Interviewer: We begin with two sequences.

Target, a STAS domain-containing protein from an unclassified Streptomyces, possibly just one domain of it: MLHVTARTGDHVTARLSEDVDLCSTPGLRAVGDRIIDEGCRHHTLDAHDTHRMDDTGITLLITWYSRLEQHGGTLRVIEVQAPSALCSCGSAWTQS

Starting binder, a 70-residue minibinder: PRSEFFFYILQTLAVVLSTPNEGGEGSDFVLRLLERLIEFVKENDDEVSDDLLDALEDLYDRFERRFRRN

The predicted pose of the binder on its target:
């Protein structure tokens, strides 16, 4: 579920769920679409907790950008986990 | 491992979407970055829906229009 963490004027910050995929997208879309419909034009999405993503999730984000851009707004995604930082891919390489 | 593929796409989009309408090298860098992302996605076509590829190509066209007109 998309959790609004801050709302100031025309700007909203919300946290993406741990999963942003086919299963979670209907709930995310419902909340995000409502915030856009309420007229909030500047969205910042915090991806700090997100560890699962698929093509449906990415398509949703692009769709939101397009809707906001049509109304003169913006979409930003922040705190994306960087898979290349320590090559900490899904093996036991993170031994520190 | 497939999550890392989509996180690469997400990370690239985070950079692209956060770029303001700036002239000069910033705009050319963003367009090239998005072009390379689209090529990368096409090379892994069996893992990606046509809807995602269409959305990425539409995004490229939107940014190209913004940057080329300014």
């Amino acid at each position: 579920m998309l959790h609004v963490t801050a709302r100031t004027g025309d700007h909203v910050t919300a946290r993406l769920s741990e999963d942003v995929d086919l299963c979670s997208t209907p709930g995310l879309r419902a909340v995000g679409d409502r915030i856009i419909d309420e007229g909030c034009r500047h969205h910042t999405l915090d991806a700090h907790d997100t560890h699962r993503m698929d093509d449906t999730g990415i398509t949703l984000l692009i769709t939101w950008y397009s809707r906001l851009e049509q109304h003169g707004g913006t979409l930003r995604v922040i705190e994306v986990q960087a898979p290349s930082a320590l090559c900490s891919c899904g093996s036991a390489w993170t031994q520190s | 491992p497939r999550s890392e593929f989509f996180f690469y796409i997400l990370q690239t989009l985070a950079v692209v979407l956060s770029t303001p309408n700036e002239g000069g090298e910033g705009s050319d860098f963003v367009l090239r970055l998005l072009e390379r992302l689209i090529e990368f996605v096409k090379e892994n076509d069996d893992e990606v829906s046509d809807d995602l590829l269409d959305a990425l190509e539409d995004l490229y066209d939107r940014f190209e229009r913004r940057f080329r007109r300014n």

Where do they meet?

Designer: The binder's first and third helices lie against a target helix running from Asp55 to Gln70, with the first also reaching Met53, Val77 and Val80. All structures and binding effects here are computed predictions, not measurements. Mutated residues are the binder's, and those they touch are the target's. Each mutant is compared with the template, the best design so far.

Interviewer: Take Ser3 to Gln and Arg62 to Leu. Ser3 grazes His51, while Arg62 touches Ser66 and forms a salt bridge with Glu69. Is this a weaker or stronger partner?

Designer: Stronger, the prediction says, and it becomes the template. Gln3 meets Arg52 and hydrogen-bonds to the Met53 backbone, while Leu62 rests against Tyr65 and Glu69. Glutamine's reach or leucine's nonpolar surface could be responsible.

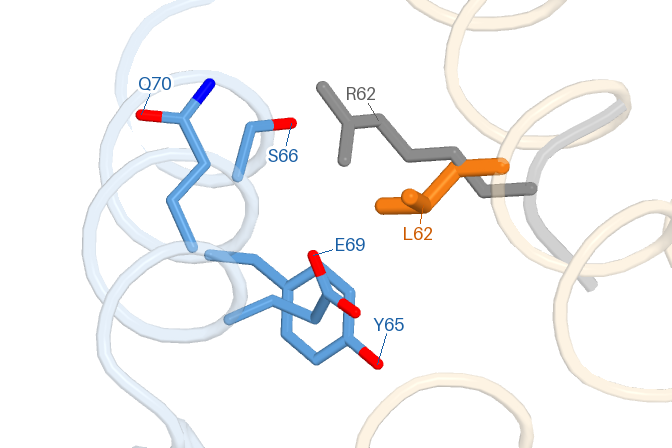
Arg62 to Leu near target Tyr65, Ser66 and Glu69, with the old side chain gray, the new one orange and target residues blue. The close-ups each come from a single predicted structure, whose polar contacts are dashed; the text goes by what most predictions agree on, which may be fewer bonds.

Interviewer: Ala14 touches Val77, Leu17 touches Tyr65, and Leu52 touches Asp55 and Ile58. How do Ala14 to Glu, Leu17 to Gly and Leu52 to Trp alter the interaction?

Designer: The predicted interaction is greatly diminished. Glu14 hydrogen-bonds to the Glu79 backbone but brings charge among Val77, Ile78 and Val80. Gly17 offers Tyr65 only a backbone hydrogen bond, and Trp52 finds no new partners. Buried charge and lost packing are plausible causes.

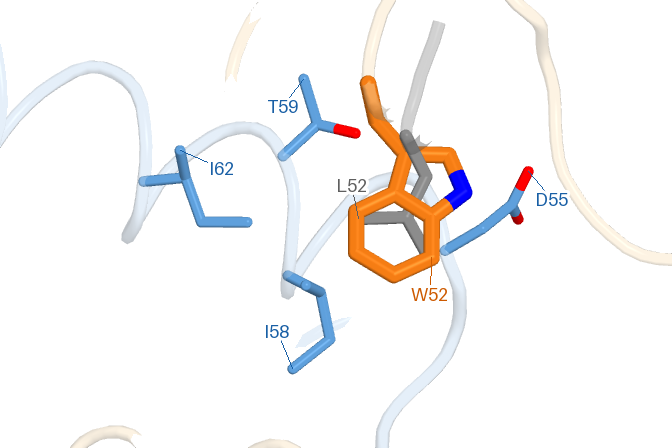
Leu52 to Trp near target Asp55 and Ile58.

Interviewer: Do Ile9 to Pro, Leu10 to Asp and Phe63 to His cost us binding? The originals contact Ile58, the Met53 and Val80 pair, and Tyr65, respectively.

Designer: Yes, much predicted binding is lost, and the binder cannot be placed reliably. Proline probably disrupts the helix, and aspartate would suit that greasy patch poorly.

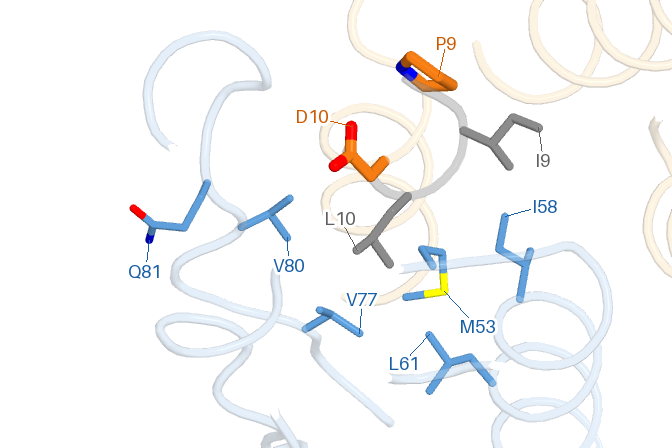
Leu10 to Asp and Ile9 to Pro, overlaid on the earlier pose, near target Met53, Ile58 and Val80.

Interviewer: Phe6 covers Met53, Asp54, Asp55 and Ile58, and Leu10 sits against Met53 and Val80. What should we expect from Phe6 to Tyr with Leu10 to Ile?

Designer: Essentially no effect on computed binding, so the template stays. Tyr6 keeps the same partners, and Ile10 trades Val80 for Leu61. Retaining a ring and a hydrophobic side chain seems sufficient.

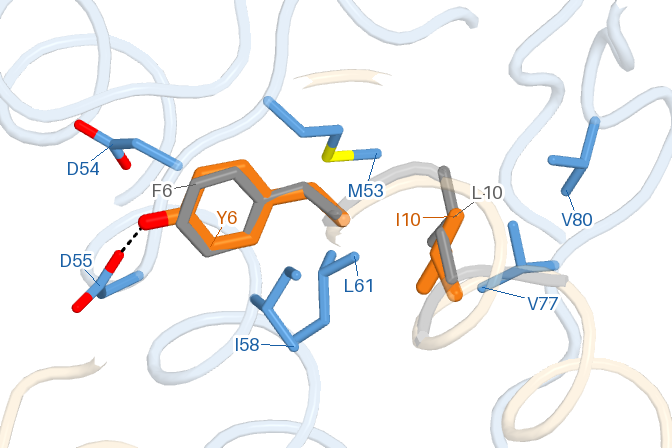
Phe6 to Tyr and Leu10 to Ile near target Met53, Ile58 and Leu61.

Interviewer: Would Leu52 to Met with Arg66 to Phe improve on the template? Leu52 lies against Asp55 and Ile58, and Arg66 pairs with Glu69.

Designer: No, it is predicted to be a lateral change, and is not kept. Met52 preserves both contacts, while Phe66 only brushes Glu69. That salt bridge appears dispensable.

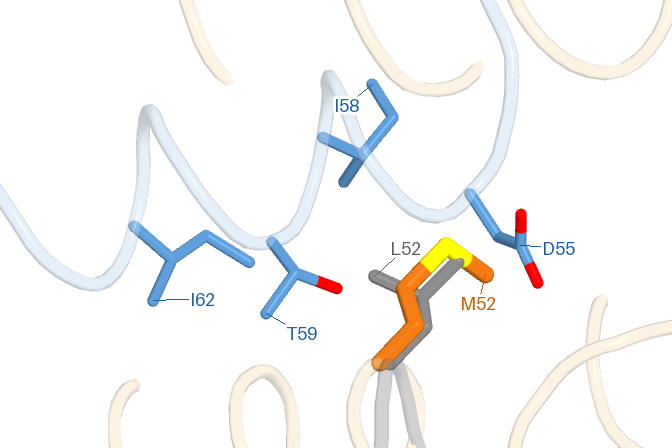
Leu52 to Met near target Asp55 and Ile58.

Interviewer: Leu13 and Ala55 both touch Ile62, and Ser18 skims Arg76. Do Leu13 to Trp, Ser18 to Gly and Ala55 to Leu make a weaker or stronger partner?

Designer: Weaker, in the model. Trp13 adds Tyr65 and Leu55 adds Thr59, but the binder's Leu62 loses Tyr65. The larger side chains may crowd the target helix, and glycine may loosen the binder's.

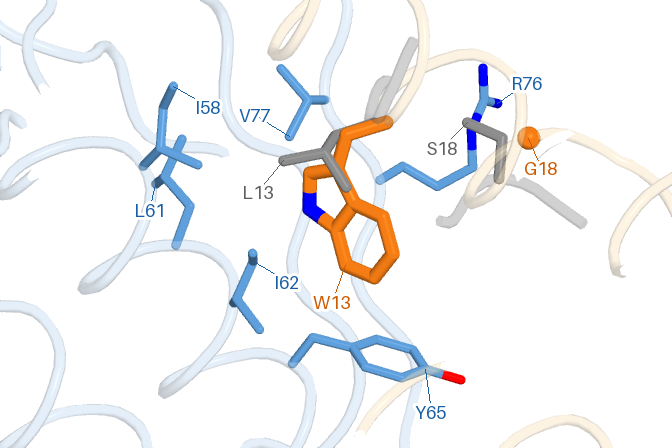
Leu13 to Trp and Ser18 to Gly near target Ile62, Tyr65 and Arg76.

Interviewer: How do Phe6 to Leu, Phe7 to Met and Gln11 to Ala change the interaction? Phe6 covers Met53 through Asp55 and Ile58, Phe7 spans Thr50 through Met53 plus Val80 and Pro83, and Gln11 touches Val80.

Designer: The computed interaction is diminished. Leu6 loses Asp55, Met7 contacts only Gln81 and Ala82, and Ala11 keeps Val80. The flat rings probably cover these loops better.

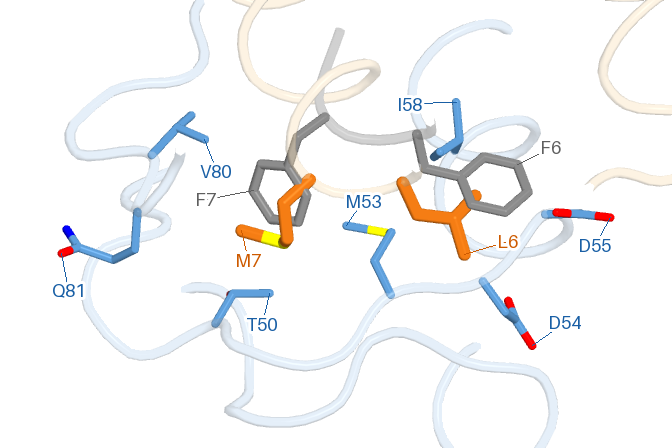
Phe7 to Met and Phe6 to Leu near target Thr50, Met53 and Gln81.

Interviewer: Pro1 has no lasting contact, and Arg66 pairs with Glu69. Is there a cost to Pro1 to Ser with Arg66 to Lys?

Designer: No, it gains predicted binding and becomes the template. Ser1 stays free, while Lys66 touches Glu69 and hydrogen-bonds to Tyr65 in place of the salt bridge. These contacts don't clearly explain the gain.

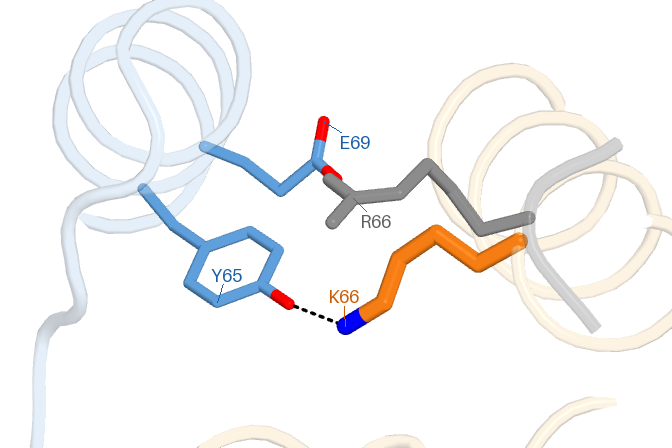
Arg66 to Lys near target Tyr65 and Glu69.

Interviewer: What is the expected effect of Phe5 to Glu, Phe6 to Leu and Leu59 to Phe? Phe5 has no steady partner, Phe6 covers Met53 through Asp55 and Ile58, and Leu59 meets Ile62 and Tyr65.

Designer: They are expected to diminish binding sharply. Leu6 again loses Asp55, Glu5 stays free, and Phe59 keeps both partners. So little contact change hardly accounts for the drop, though the ring at 59 may fit poorly.

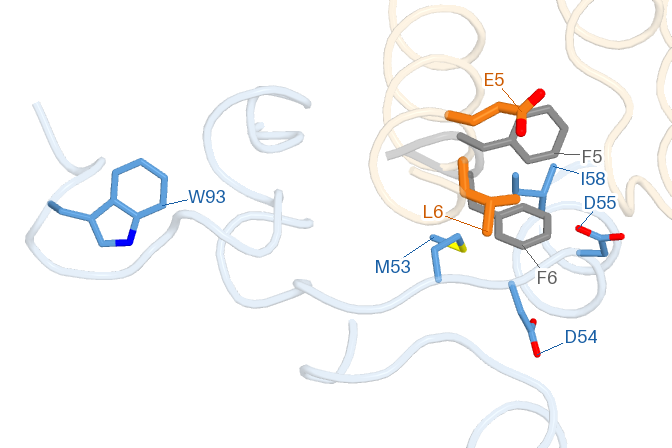
Phe6 to Leu and Phe5 to Glu near target Met53, Asp55 and Trp93.

Interviewer: Leu10 touches Met53 and Val80, Ala14 touches Val77, and Pro20 has no regular partner. Would Leu10 to Tyr, Ala14 to Val and Pro20 to Ala improve our hit?

Designer: Yes, a predicted improvement, and our new template. Tyr10 adds Ile58 and Leu61, Val14 adds Val80, and Ala20 grazes Tyr65. The binder's Asn21 now hydrogen-bonds to Tyr65 and the Leu75 backbone, and its Gln11 to the Gln81 backbone. Fuller packing may help, as may removing a helical proline.

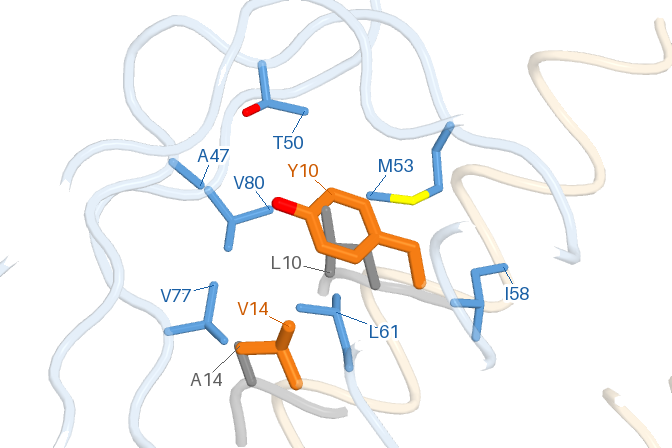
Leu10 to Tyr and Ala14 to Val near target Met53, Leu61 and Val80.

Interviewer: Ile9 touches Ile58, Asp51 skims Thr59, and Leu59 meets Ile62 and Tyr65. Weaker or stronger with Ile9 to Met, Asp51 to Asn and Leu59 to Lys?

Designer: Far weaker, by prediction, although Lys59 adds a hydrogen bond to Ser66 and a salt bridge with Glu69. Met9 only brushes Ile58, and Asn51 changes little. The new bonds may not repay putting charge in a hydrophobic position.

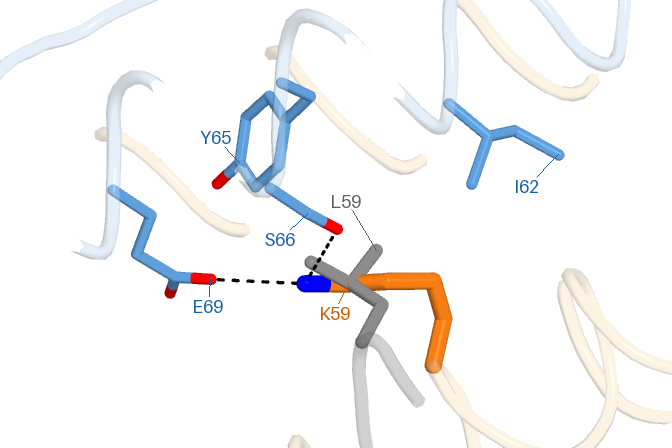
Leu59 to Lys near target Ile62, Tyr65, Ser66 and Glu69.

Interviewer: Tyr10 contacts Met53, Ile58, Leu61 and Val80, Ala20 grazes Tyr65, and Asn21 bonds to Tyr65 and Leu75. How do Tyr10 to Trp, Ala20 to Met and Asn21 to Tyr affect the interaction?

Designer: The modelled interaction is diminished. Trp10 trades Ile58 for Val77, Met20 adds nothing, and Tyr21 leans on Thr74 and Arg76. Losing the asparagine's hydrogen bonds may matter, as may tryptophan's bulk.

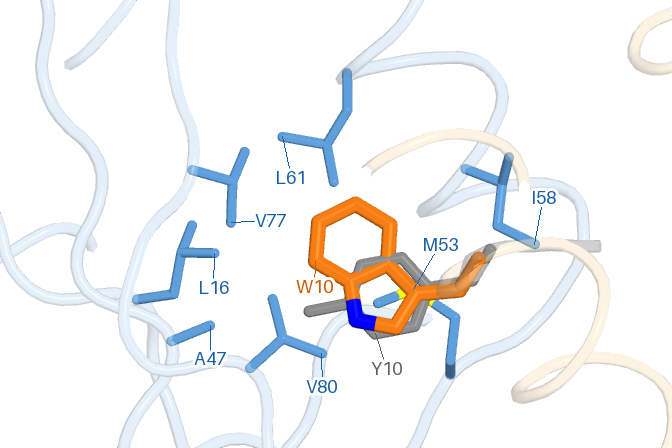
Tyr10 to Trp near target Met53, Leu61 and Val77.

Interviewer: Do Glu4 to Gly, Gly24 to Pro and Ser49 to Lys cost anything? Glu4 touches Leu86, Gly24 has no steady partner, and Ser49 hydrogen-bonds to Asp55 through side chain and backbone.

Designer: No, predicted binding rises, and this becomes the template. Lys49 keeps the backbone bond, lies along Asp55 and hydrogen-bonds to Thr56, while the binder's Val48 also meets Asp55. Gly4 and Pro24 hold no contacts. Lysine plausibly suits this acidic spot, though proline could also steady the loop.

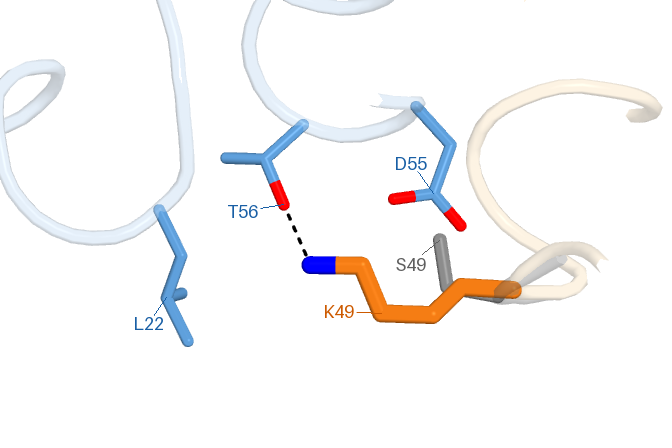
Ser49 to Lys near target Asp55 and Thr56.

Interviewer: Tyr10 sits among Met53, Ile58, Leu61 and Val80, and Phe40 touches Trp93. What do you expect from Tyr10 to Ala with Phe40 to Asp?

Designer: I expect diminished binding. Ala10 retains only Met53, and Asp40 leaves Trp93. The binder's Phe7 picks up contacts, but alanine probably leaves the hydrophobic patch underfilled.

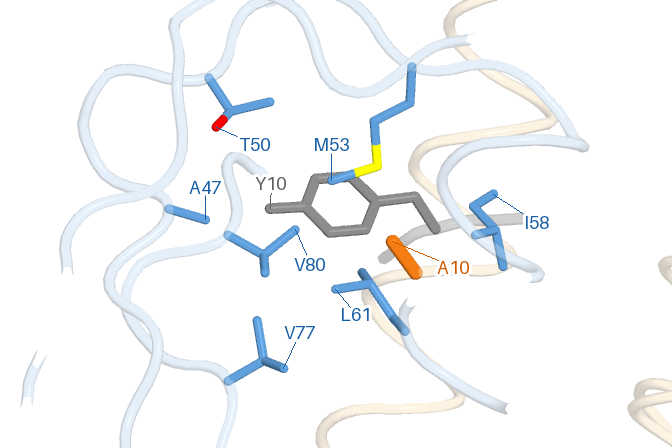
Tyr10 to Ala near target Met53, Ile58, Leu61 and Val80.

Interviewer: Would Arg36 to Glu with Phe40 to Ile be an upgrade? Arg36 has no lasting contact, and Phe40 touches Trp93.

Designer: No, the prediction is a lateral change, so the template stands. Neither new residue engages the target. The Trp93 contact seems optional, which points toward Tyr10 in the previous loss, although Asp40 could have harmed the fold.

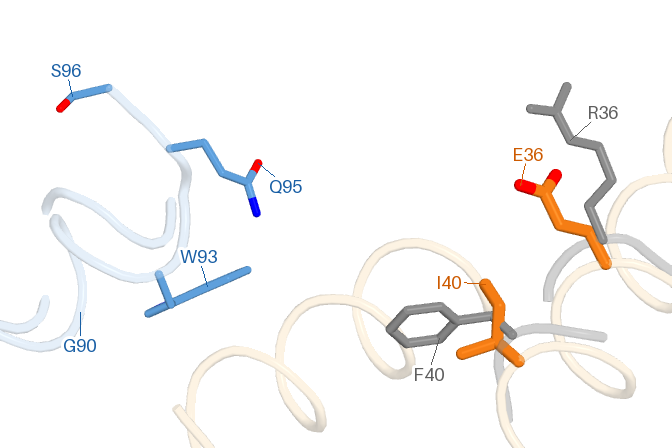
Phe40 to Ile and Arg36 to Glu near target Trp93.

Interviewer: Tyr10 occupies the Met53 patch, Lys49 holds Asp55 and Thr56, and Leu59 meets Ile62 and Tyr65. Is the mutant with Tyr10 to Phe, Lys49 to Arg and Leu59 to Tyr weaker or stronger?

Designer: Much weaker, as computed. Phe10 trades Ile58 for Val77, Arg49 loses Thr56, and Tyr59 hydrogen-bonds to Tyr65 but leaves Ile62. The binder's Asn21 and Phe63 both lose Tyr65, so the larger residue at 59 may disturb its neighbours.

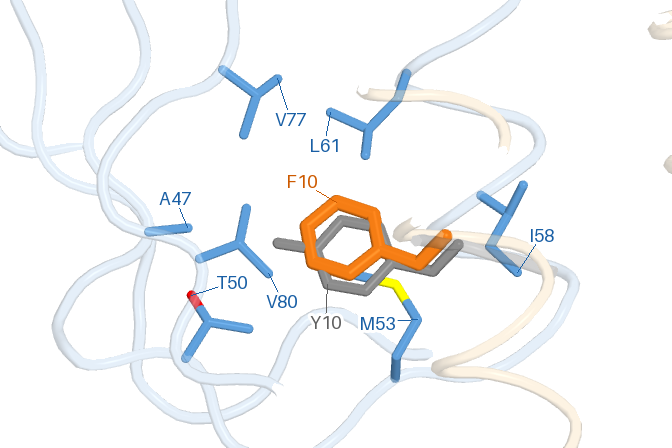
Tyr10 to Phe near target Met53, Leu61 and Val77.

Interviewer: How do Phe6 to Met, Asn21 to Met and Lys66 to Arg alter the interaction? Phe6 covers Met53 through Asp55 and Ile58, Asn21 bonds to Tyr65 and Leu75, and Lys66 now pairs with Glu69.

Designer: It is predicted to diminish. Met6 loses Ile58, Met21 touches Thr74 and Arg76 without hydrogen bonds, and Arg66 keeps the salt bridge. The missing ring and amide are the likelier causes.

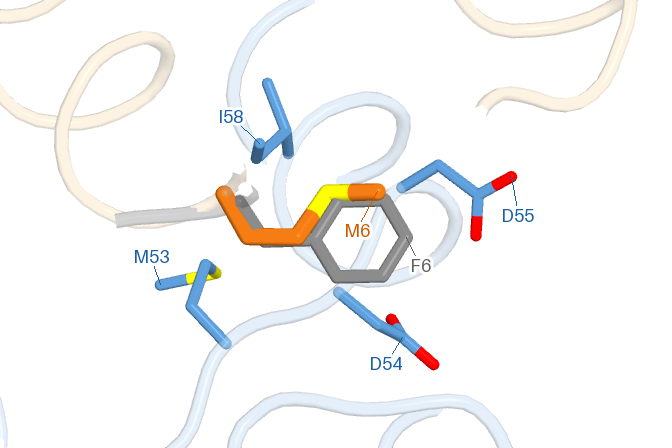
Phe6 to Met near target Met53, Asp55 and Ile58.

Interviewer: Tyr10 occupies the Met53 patch, Arg36 is free of the target, and Asp51 skims Thr59. Do Tyr10 to Ala, Arg36 to Pro and Asp51 to Gln cost us binding?

Designer: Yes, the predicted loss is large, and the binder shifts position. Ala10 again keeps only Met53, Pro36 stays free, and Gln51 still skims Thr59. Proline in the second helix may compound the lost packing.

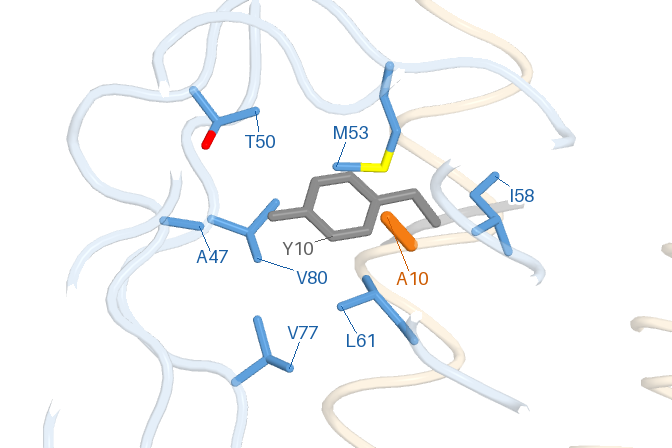
Tyr10 to Ala near target Met53, Ile58, Leu61 and Val80.

Interviewer: And the expected effect of Tyr10 to Pro, Leu13 to Phe and Leu17 to Met? The originals contact the Met53 patch, Ile62 and Tyr65, respectively.

Designer: Binding is expected to fall steeply. Pro10 keeps just Met53 and Ile58, Phe13 adds Ile58 and Leu61, and Met17 stays on Tyr65. The binder moves, and its Gln3 and Phe6 lose Met53, perhaps because proline distorts the first helix.

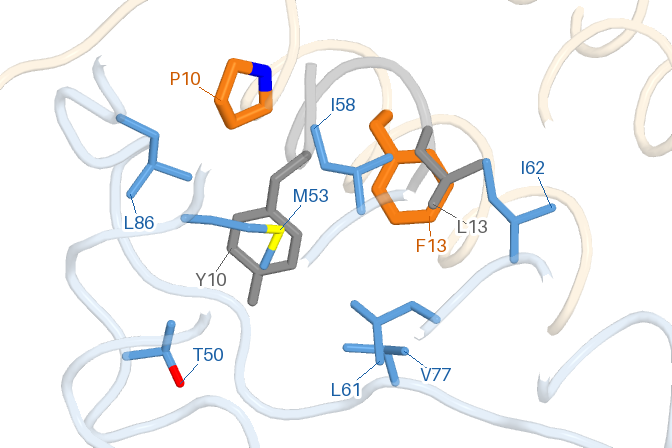
Tyr10 to Pro and Leu13 to Phe near target Met53, Ile58 and Ile62.

Interviewer: Which design is best overall?

Designer: The template that introduced Lys49. It carries Ser1, Gln3, Gly4, Tyr10, Val14, Ala20, Pro24, Lys49, Leu62 and Lys66, and is predicted to bind far better than the start, with a confidently modelled interface.

Final sequence: SRQGFFFYIYQTLVVVLSTANEGPEGSDFVLRLLERLIEFVKENDDEVKDDLLDALEDLYDLFERKFRRN

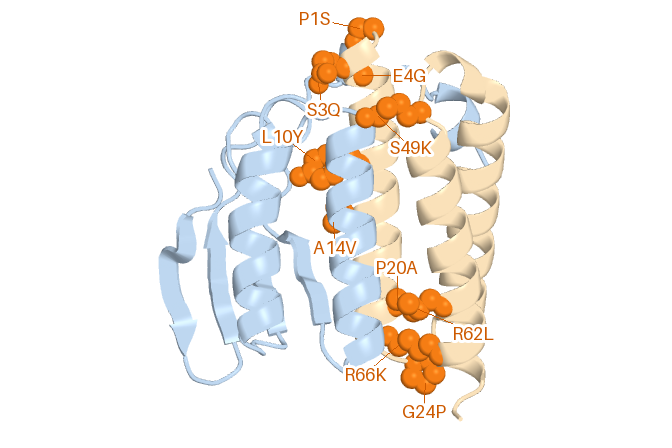
The final complex, target pale blue and binder pale orange, with side chains that differ from the start as orange spheres.

Interviewer: What does this target want from a binder?

Designer: The predictions favor hydrophobic coverage of its Met53, Ile58, Leu61, Ile62, Tyr65, Val77 and Val80. On the binder, that means aromatic rings at 6 and 7, tyrosine at 10, valine at 14, and aliphatic side chains at 9, 13, 17, 52 and 59. Around the edge, they favor Gln3, Gln11 and Asn21 bonding to the target backbone, and Lys49 beside the target's Asp55 and Thr56. Binder positions 40 and 66 look more forgiving.

They disfavor proline within helices, charge at binder positions 10, 14 or 59, alanine at 10, and bulky rings at 13 or 59. Because the mutations come in groups, each preference remains an inference.